# Mutating a minibinder against an Rrf2 family regulator

The target was an Rrf2 family transcriptional regulator from Hyphomicrobiales, or possibly one domain of it. The site was mostly helical, combining a hydrophobic surface near the start of the chain with a later, arginine-rich stretch.

Target sequence: MKLQQATRYAIWAAVETASRPGELVSAGDLAAKFGVSQHHLAKVLRTLALAKIVSSTRGPAGGCMFIADPRRLTLYDIVSLFESDWWNSENGVREGKGTTVADEVSRVLREIDRITSATLRSVTIQTLINNAARRRRREAAEKAGAGPSAQAEALEAAAKAAGG

Starting minibinder of 70 residues: SAEVVEILRQWFSVAGDTVDLFSEEGFAEFDRFAAERFPDIPPEDVAKAKRVLREFRDIFEPFEEALYAN

Predicted structure:
């Protein structure tokens, strides 16, 4: 299943702005960080602002600030703004019947899509922020050439959390 | 299928802080999680859950590259 580019930009912008609570983040900085055009990002940010996920101001001191609650805002809430027909495909099961194998594959794909949709409601923006922060910390430690003690501390903390 | 949704819901409630969700390590941790929390789950349902996790990986892999590229 493929998301439109606008949907991907919306998720990226939501995670980035929500990871900087209280900060105004310029659309130009977001576009530069993500390697996307400011034109396309501006349209996405407008949709998020209309949905009250971010606030947006223009001008030299303008920017984008996350205003929703990242512990309550889900991937489903964002995806549904841009992918209005994503789940209507279950109503459009008029794909021509081929072989018995093709019919079984189509049924399995529809089931996977339904489970995926239901699961989007379980993934909050906070979950994505936490995963991104963990990956950033690991990569920053590797880039800085962190010594064995820093790596050992990270491994011990992870083992302690897993051990419960 | 409702059981598969519940496994994934529980997984996403705990996994984001402790493992890279979309890595090979993350998928191995999911296998242990499913075996521990849902010991009687049919292997077919675990496979469905992992297929859904791969759909999320395919959705978010470019996103992770953009965020982690500095």
């Amino acid at each position: 299943m493929k998301l439109q580019q606008a949907t991907r930009y919306a998720i990226w912008a939501a995670v980035e702005t929500a990871s900087r609570p209280g900060e105004l983040v310029s659309a130009g900085d977001l576009a530069a960080k993500f390697g996307v055009s400011q034109h396309h990002l501006a349209k996405v940010l407008r949709t998020l602002a209309l949905a009250k996920i971010v606030s947006s101001t223009r001008g030299p001191a303008g920017g984008c600030m996350f205003i929703a609650d990242p512990r309550r805002l889900t991937l489903y809430d964002i995806v549904s703004l841009f992918e209005s027909d994503w789940w209507n495909s279950e109503n459009g099961v008029r794909e021509g019947k081929g072989t018995t194998v093709a019919d079984e594959v189509s049924r399995v794909l529809r089931e996977i899509d339904r489970i995926t949709s239901a699961t989007l409601r379980s993934v909050t923006i906070q979950t994505l922020i936490n995963n991104a922060a963990r990956r950033r910390r690991r990569e920053a430690a590797e880039k800085a050439g962190a010594g064995p003690s820093a790596q050992a501390e990270a491994l011990e903390a992870a083992a302690k959390a897993a051990g419960g | 299928s409702a059981e598969v949704v519940e496994i994934l819901r529980q997984w996403f409630s705990v996994a984001g802080d402790t493992v890279d969700l979309f890595s090979e390590e993350g998928f191995a941790e999911f296998d242990r999680f499913a075996a521990e929390r849902f010991p009687d789950i049919p292997p077919e349902d675990v496979a469905k859950a992992k297929r859904v996790l791969r759909e999320f990986r395919d959705i978010f892999e470019p996103f992770e590259e953009a965020l982690y590229a500095n």

Every structure and outcome here came from prediction, and none from the bench. Each mutant was built on, and compared with, the current lead, initially the starting design. Mutated residues belong to the binder, and the partners they touched belong to the target.

## G16Y+F63L+Y68E

Gly16, in the binder's first helix, grazed the target's Thr127, Asn130 and Asn131. In the third helix, Phe63 packed against Ile11, Trp12 and Val15, and Tyr68 against Arg135 and Glu139. The modelled interaction became far weaker. No reliable pose emerged, so the loss of two rings and crowding at position 16 remained only possible causes.

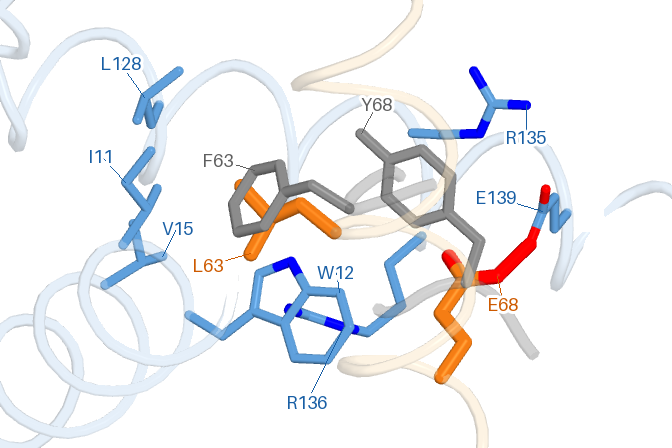
Y68E and F63L near target Trp12, Val15 and Arg135, with old side chains gray, new ones orange and target residues blue. The close-ups each come from a single predicted structure, whose polar contacts are dashed; the description keeps to bonds found in a majority of the models.

## L8I+F60W+F63I

Leu8, in the first helix, rested on the target's Thr119, while Phe60, in the third, met Ile11 and Leu75, next to Phe63. This mutant weakened the modelled interaction. Ile8 kept its partner, but Trp60 moved to Leu128 and Ile63 lost Val15, suggesting a poorer fit to the hydrophobic surface.

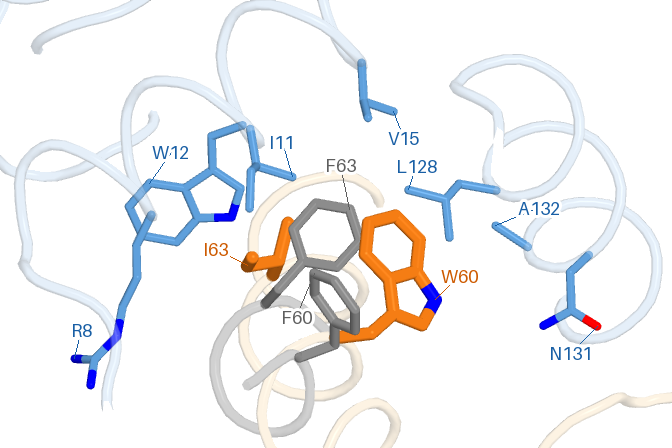
F63I and F60W with target Ile11, Trp12, Val15 and Leu128.

## G16A+F60M

Gly16 lay close to the target's Asn131, and Phe60 covered Ile11 and Leu75. With both replaced, the modelled interaction was weaker. The mutant could not be placed with confidence, leaving the cause unresolved.

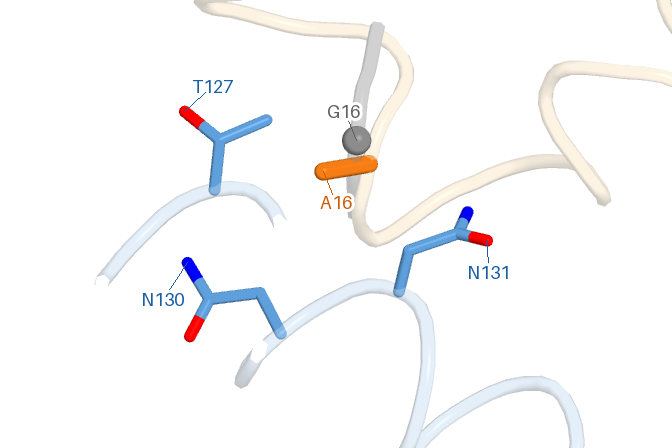
G16A beside target Thr127, Asn130 and Asn131.

## V4I

Val4, early in the first helix, packed against the target's Ile115. The modelled interaction grew stronger, and this mutant became the current lead. Ile4 kept the same partner, perhaps covering it better with its extra carbon, while the binder's Asp17 gained a salt bridge to target Arg134.

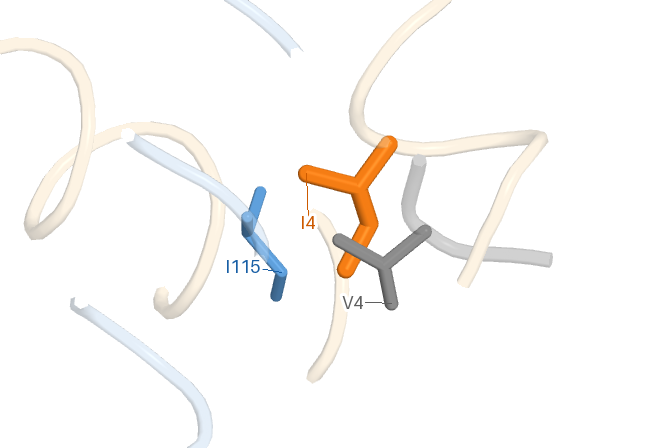
V4I against target Ile115.

## V5F+L21I+F63Y

Val5 in the first helix touched the target's Ala118, loop residue Leu21 had no lasting partner, and Phe63 now lay on Trp12, Val15 and Leu128. A stronger modelled interaction made this mutant the current lead.

In a shifted pose, Phe5 added Arg121, and Ile21 packed on Asn131 and hydrogen-bonded to it through the backbone. Tyr63 kept Trp12 and Val15, reached Phe34 and hydrogen-bonded to Glu16. A hydroxyl-bearing ring plausibly suits a hydrophobic patch with a polar edge, though the credit was shared.

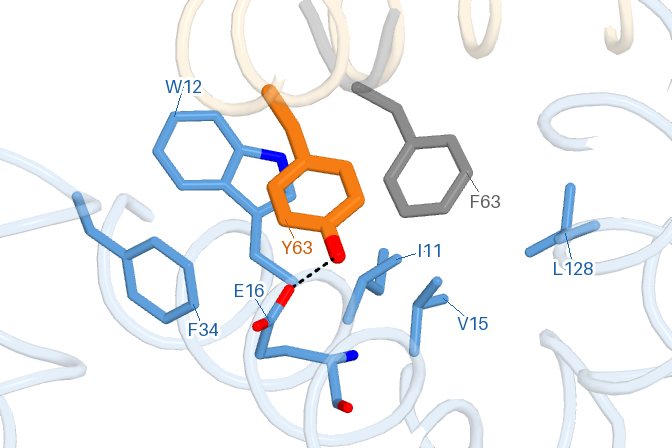
F63Y among target Trp12, Val15, Glu16 and Phe34.

## F12L+E55I+E64S

Phe12, in the first helix, covered the target's Ser122, Val123 and Thr127. In the third, Glu55 hydrogen-bonded to the backbone of Met1, and Glu64 formed a salt bridge with Arg135. The modelled interaction fell sharply. No dependable pose remained, possibly because an aromatic contact and two polar links were removed together.

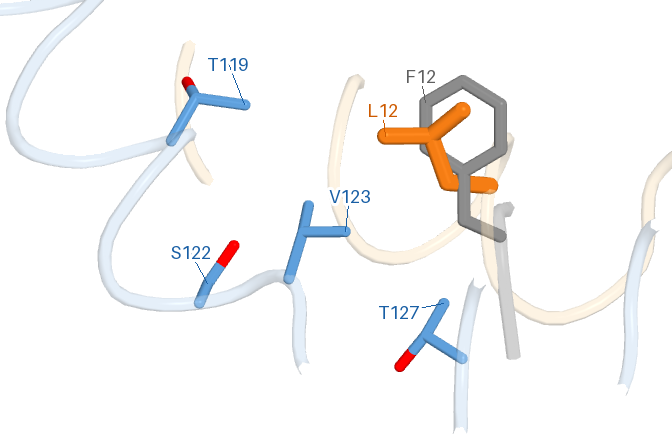
F12L with target Thr119, Ser122, Val123 and Thr127.

## L8V+D20E+E64M

Leu8 packed on the target's Ala118 and Thr119, loop residue Asp20 engaged Asn131 and Arg135, and Glu64 also paired with Arg135. The result was a much weaker modelled interaction. Val8 touched only Ser122, Glu20 moved its salt bridge to Arg138, and Met64 retained only Ala132. Losing both charge pairs with Arg135 may have contributed.

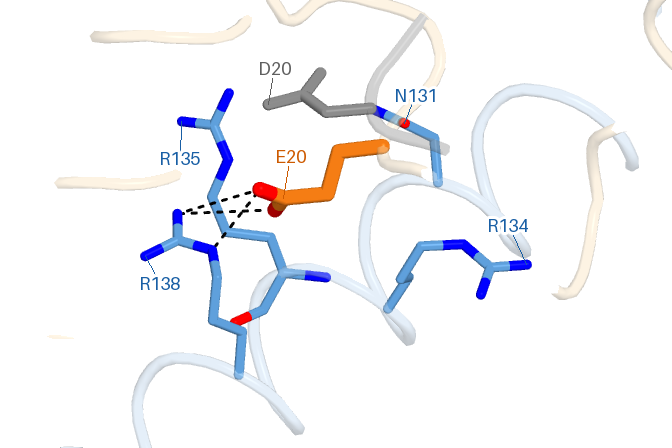
D20E among target Asn131, Arg134, Arg135 and Arg138.

## E64D+Y68W

Glu64 lay against the target's Ala132 and Arg135, while Tyr68 hydrogen-bonded to the Ala132 backbone and packed on Arg136. The modelled interaction was essentially unchanged, and the current lead stayed. Asp64 preserved the salt bridge, and Trp68 gave up the hydrogen bond but added Glu139, apparently an even exchange.

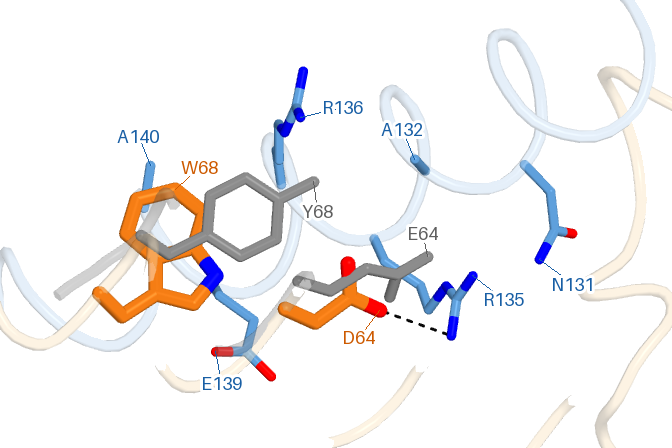
Y68W and E64D near target Ala132, Arg135, Arg136 and Glu139.

## E55D+E64I

These glutamates linked the third helix to the target's Met1 and Arg135, respectively. Replacing both made the modelled interaction far weaker. The pose shifted, Asp55 had no stable partner, and Ile64 only brushed Trp12 and Leu128. Aspartate was probably too short to reach Met1, and isoleucine could offer arginine no polar group.

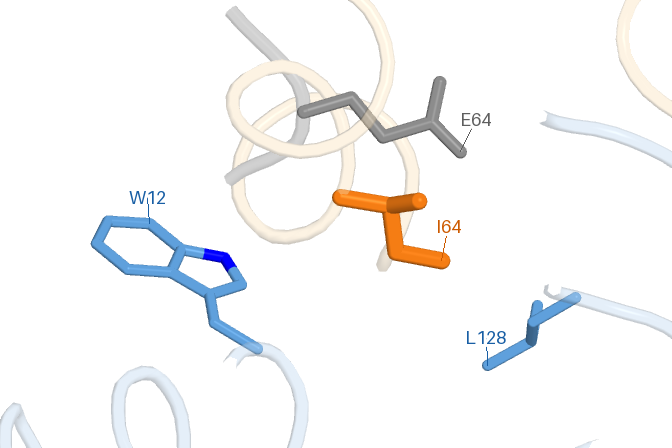
E64I near target Trp12 and Leu128, with the old binder laid onto the new pose.

## R9Y+E55I

Arg9, in the first helix, only skimmed the target's Ser122, whereas Glu55 packed on and hydrogen-bonded to Met1. Here the modelled interaction weakened greatly. No trustworthy pose was found. Isoleucine cannot make glutamate's hydrogen bond, but Tyr9 may also have been costly.

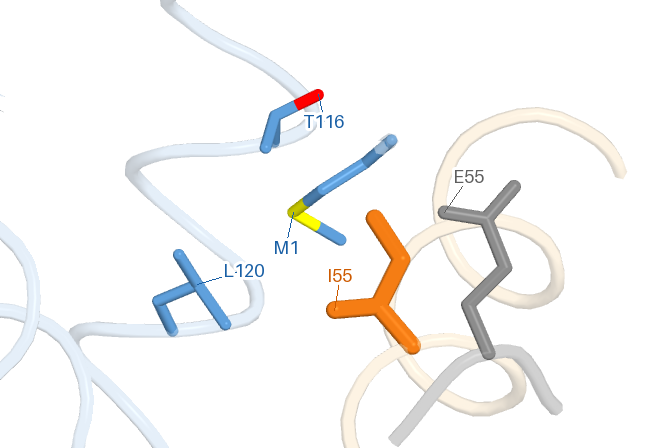
E55I near target Met1, Thr116 and Leu120, with the mutant laid onto the earlier design's pose.

## V19I

Loop residue Val19 made only glancing contact with the target's Asn131 and Arg134. The modelled interaction held steady, so the mutation was not carried forward. Ile19 reached Leu155 and Ala158, but these lay outside the main site and seemingly added little.

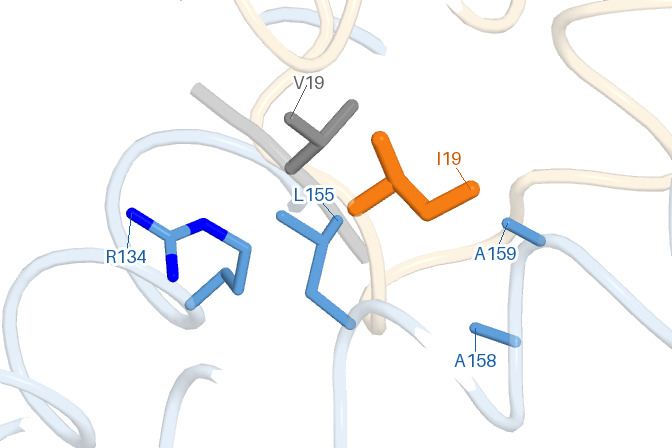
V19I with target Arg134, Leu155, Ala158 and Ala159.

## F22D+V52G+E55L

Phe22 in the loop rested on the target's Leu128, Val52 in the third helix on Thr116 and Thr119, and Glu55 on Met1. A large drop in the modelled interaction followed. The pose moved, with Gly52 and Leu55 hardly reaching the target. Asp22 found a salt bridge to Arg135, which apparently could not repay the lost packing and hydrogen bonding.

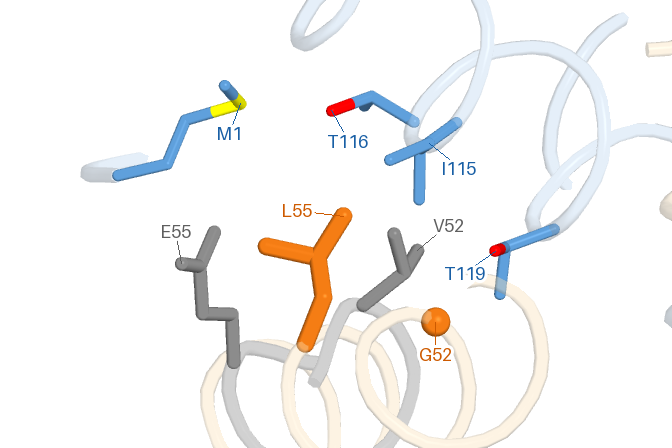
V52G and E55L near target Met1, Thr116 and Thr119, with the old binder laid onto the new pose.

## E64Y+L67H

Glu64 paired with the target's Arg135, and Leu67, late in the third helix, leaned on Lys33. The modelled interaction strengthened, and the mutant took over as the current lead.

Tyr64 packed on Ala132 and Arg135 and hydrogen-bonded to Asn131, while His67 hydrogen-bonded to Glu16 and Lys33. The binder's Glu61 and Glu25 gained salt bridges to target Arg135 and Arg138, respectively. Polar rings probably helped by combining packing with hydrogen bonds, while Glu61 took over the charge pairing.

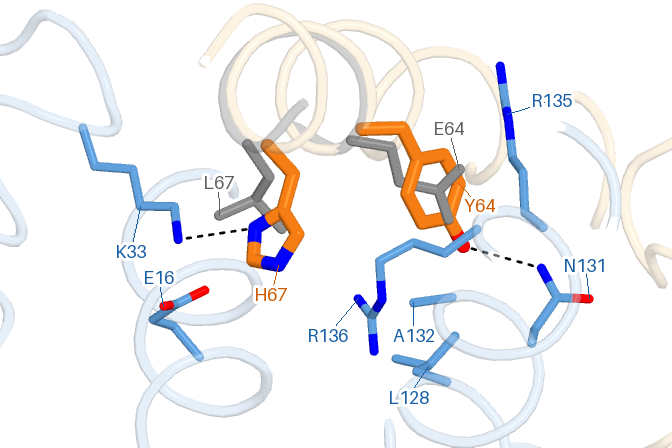
E64Y and L67H among target Glu16, Lys33, Asn131 and Arg135.

## I21L+Y64F+Y68F

Ile21 and Tyr64 both hydrogen-bonded to the target's Asn131, and Tyr68 to the Ala132 backbone. This combination gave a weaker modelled interaction. Leu21 kept its contacts, but Phe64 retained only packing and Phe68 had no persistent partner. The missing hydroxyls were the likeliest explanation.

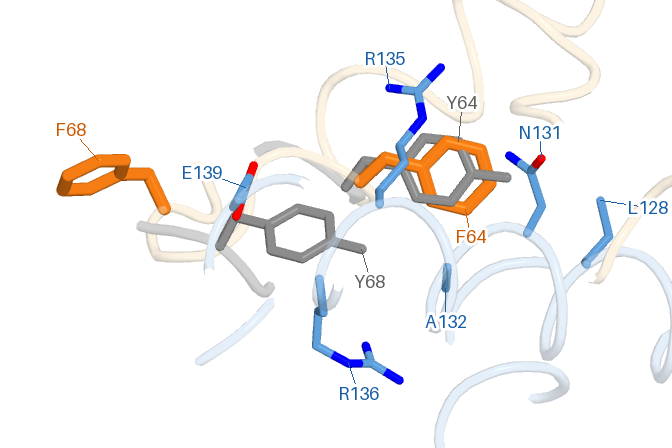
Y64F and Y68F with target Asn131, Ala132, Arg135 and Arg136.

## D45Y+Y64E

Asp45, in the third helix, touched the target's Ile115, and Tyr64 spanned Asn131, Ala132 and Arg135. The modelled interaction declined. Tyr45 added a hydrogen bond to Glu111, but Glu64 touched only Ala132. It did not recover its former salt bridge, perhaps because the binder's Glu61 now served Arg135.

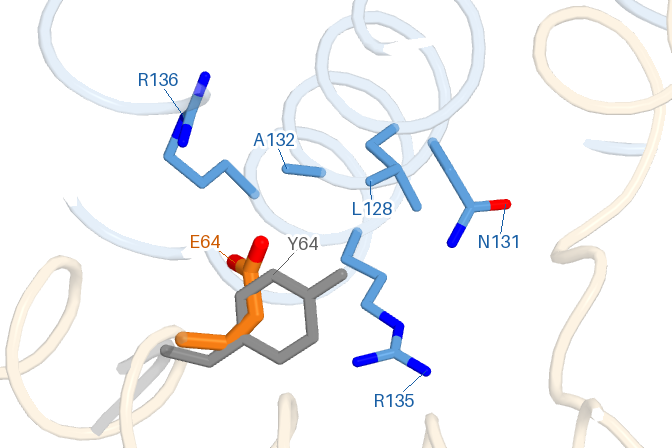
Y64E near target Asn131, Ala132 and Arg135.

## E61A

Glu61, in the third helix, formed a salt bridge with the target's Arg135. This single mutation weakened the modelled interaction. Ala61 scarcely reached the arginine, and the binder's Glu25 and His67 lost their links to target Arg138 and Glu16, respectively. The charge pair likely helped hold neighbouring contacts in place.

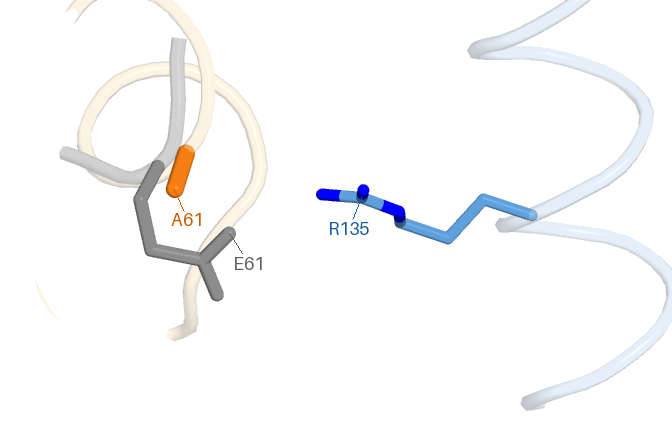
E61A beside target Arg135.

## S1A+D45E+F56L

The terminal Ser1 touched the target's Arg114, and Asp45 touched Ile115. Phe56, in the third helix, nestled among Met1, Leu3, Ile11, Leu75, Val79 and Leu120. The modelled interaction came out weaker. Ala1 lost its partner, Glu45 kept Ile115, and Leu56 no longer reached Leu3, Ile11 or Val79, suggesting an underfilled pocket.

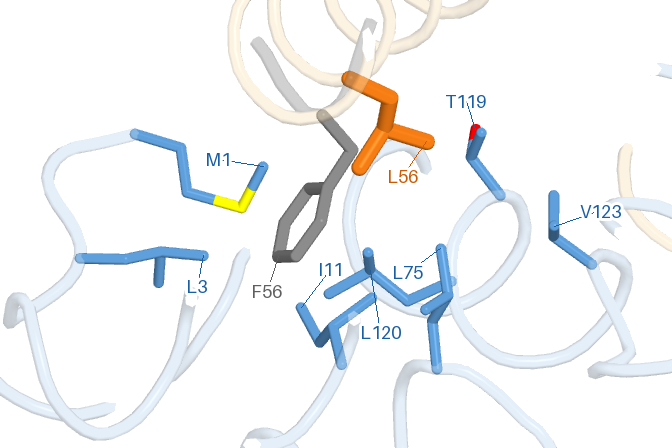
F56L among target Met1, Leu3, Ile11, Leu75 and Leu120.

## The final design and the target's preferences

The best design carried V4I+V5F+L21I+F63Y+E64Y+L67H. Its modelled interaction was far stronger than the starting design's, and its interface was predicted with confidence.

Final sequence: SAEIFEILRQWFSVAGDTVDIFSEEGFAEFDRFAAERFPDIPPEDVAKAKRVLREFRDIFEPYYEAHYAN

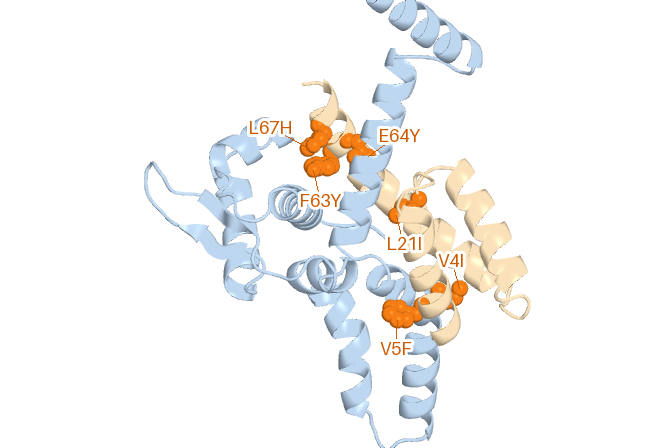
The whole final complex, with the target pale blue, the binder pale orange and side chains that differ from the start as orange spheres.

The predictions favored a well-filled hydrophobic centre. The binder's Phe56 and Phe60 covered the target surface around Ile11, while its Ile4, Phe5, Leu8, Phe12 and Val52 lined the target from Ile115 to Thr127.

At the rim they favored polar rings: binder Tyr63 and His67 facing target Glu16, Tyr64 facing Asn131, and tyrosine or tryptophan at position 68 against Arg136. They also favored acidic side chains, with binder Glu61 opposite target Arg135 and Glu55 reaching the backbone of target Met1. Every mutant that replaced Glu55 was predicted to be far weaker, although it was never changed alone.

Only Ile4 and Glu61 were supported by single mutations, so the other preferences were less certain. The predictions argued against replacing the central aromatics with aliphatic residues, enlarging Phe60, stripping hydroxyls from the rim tyrosines, or leaving the target's Arg135 without an acidic partner.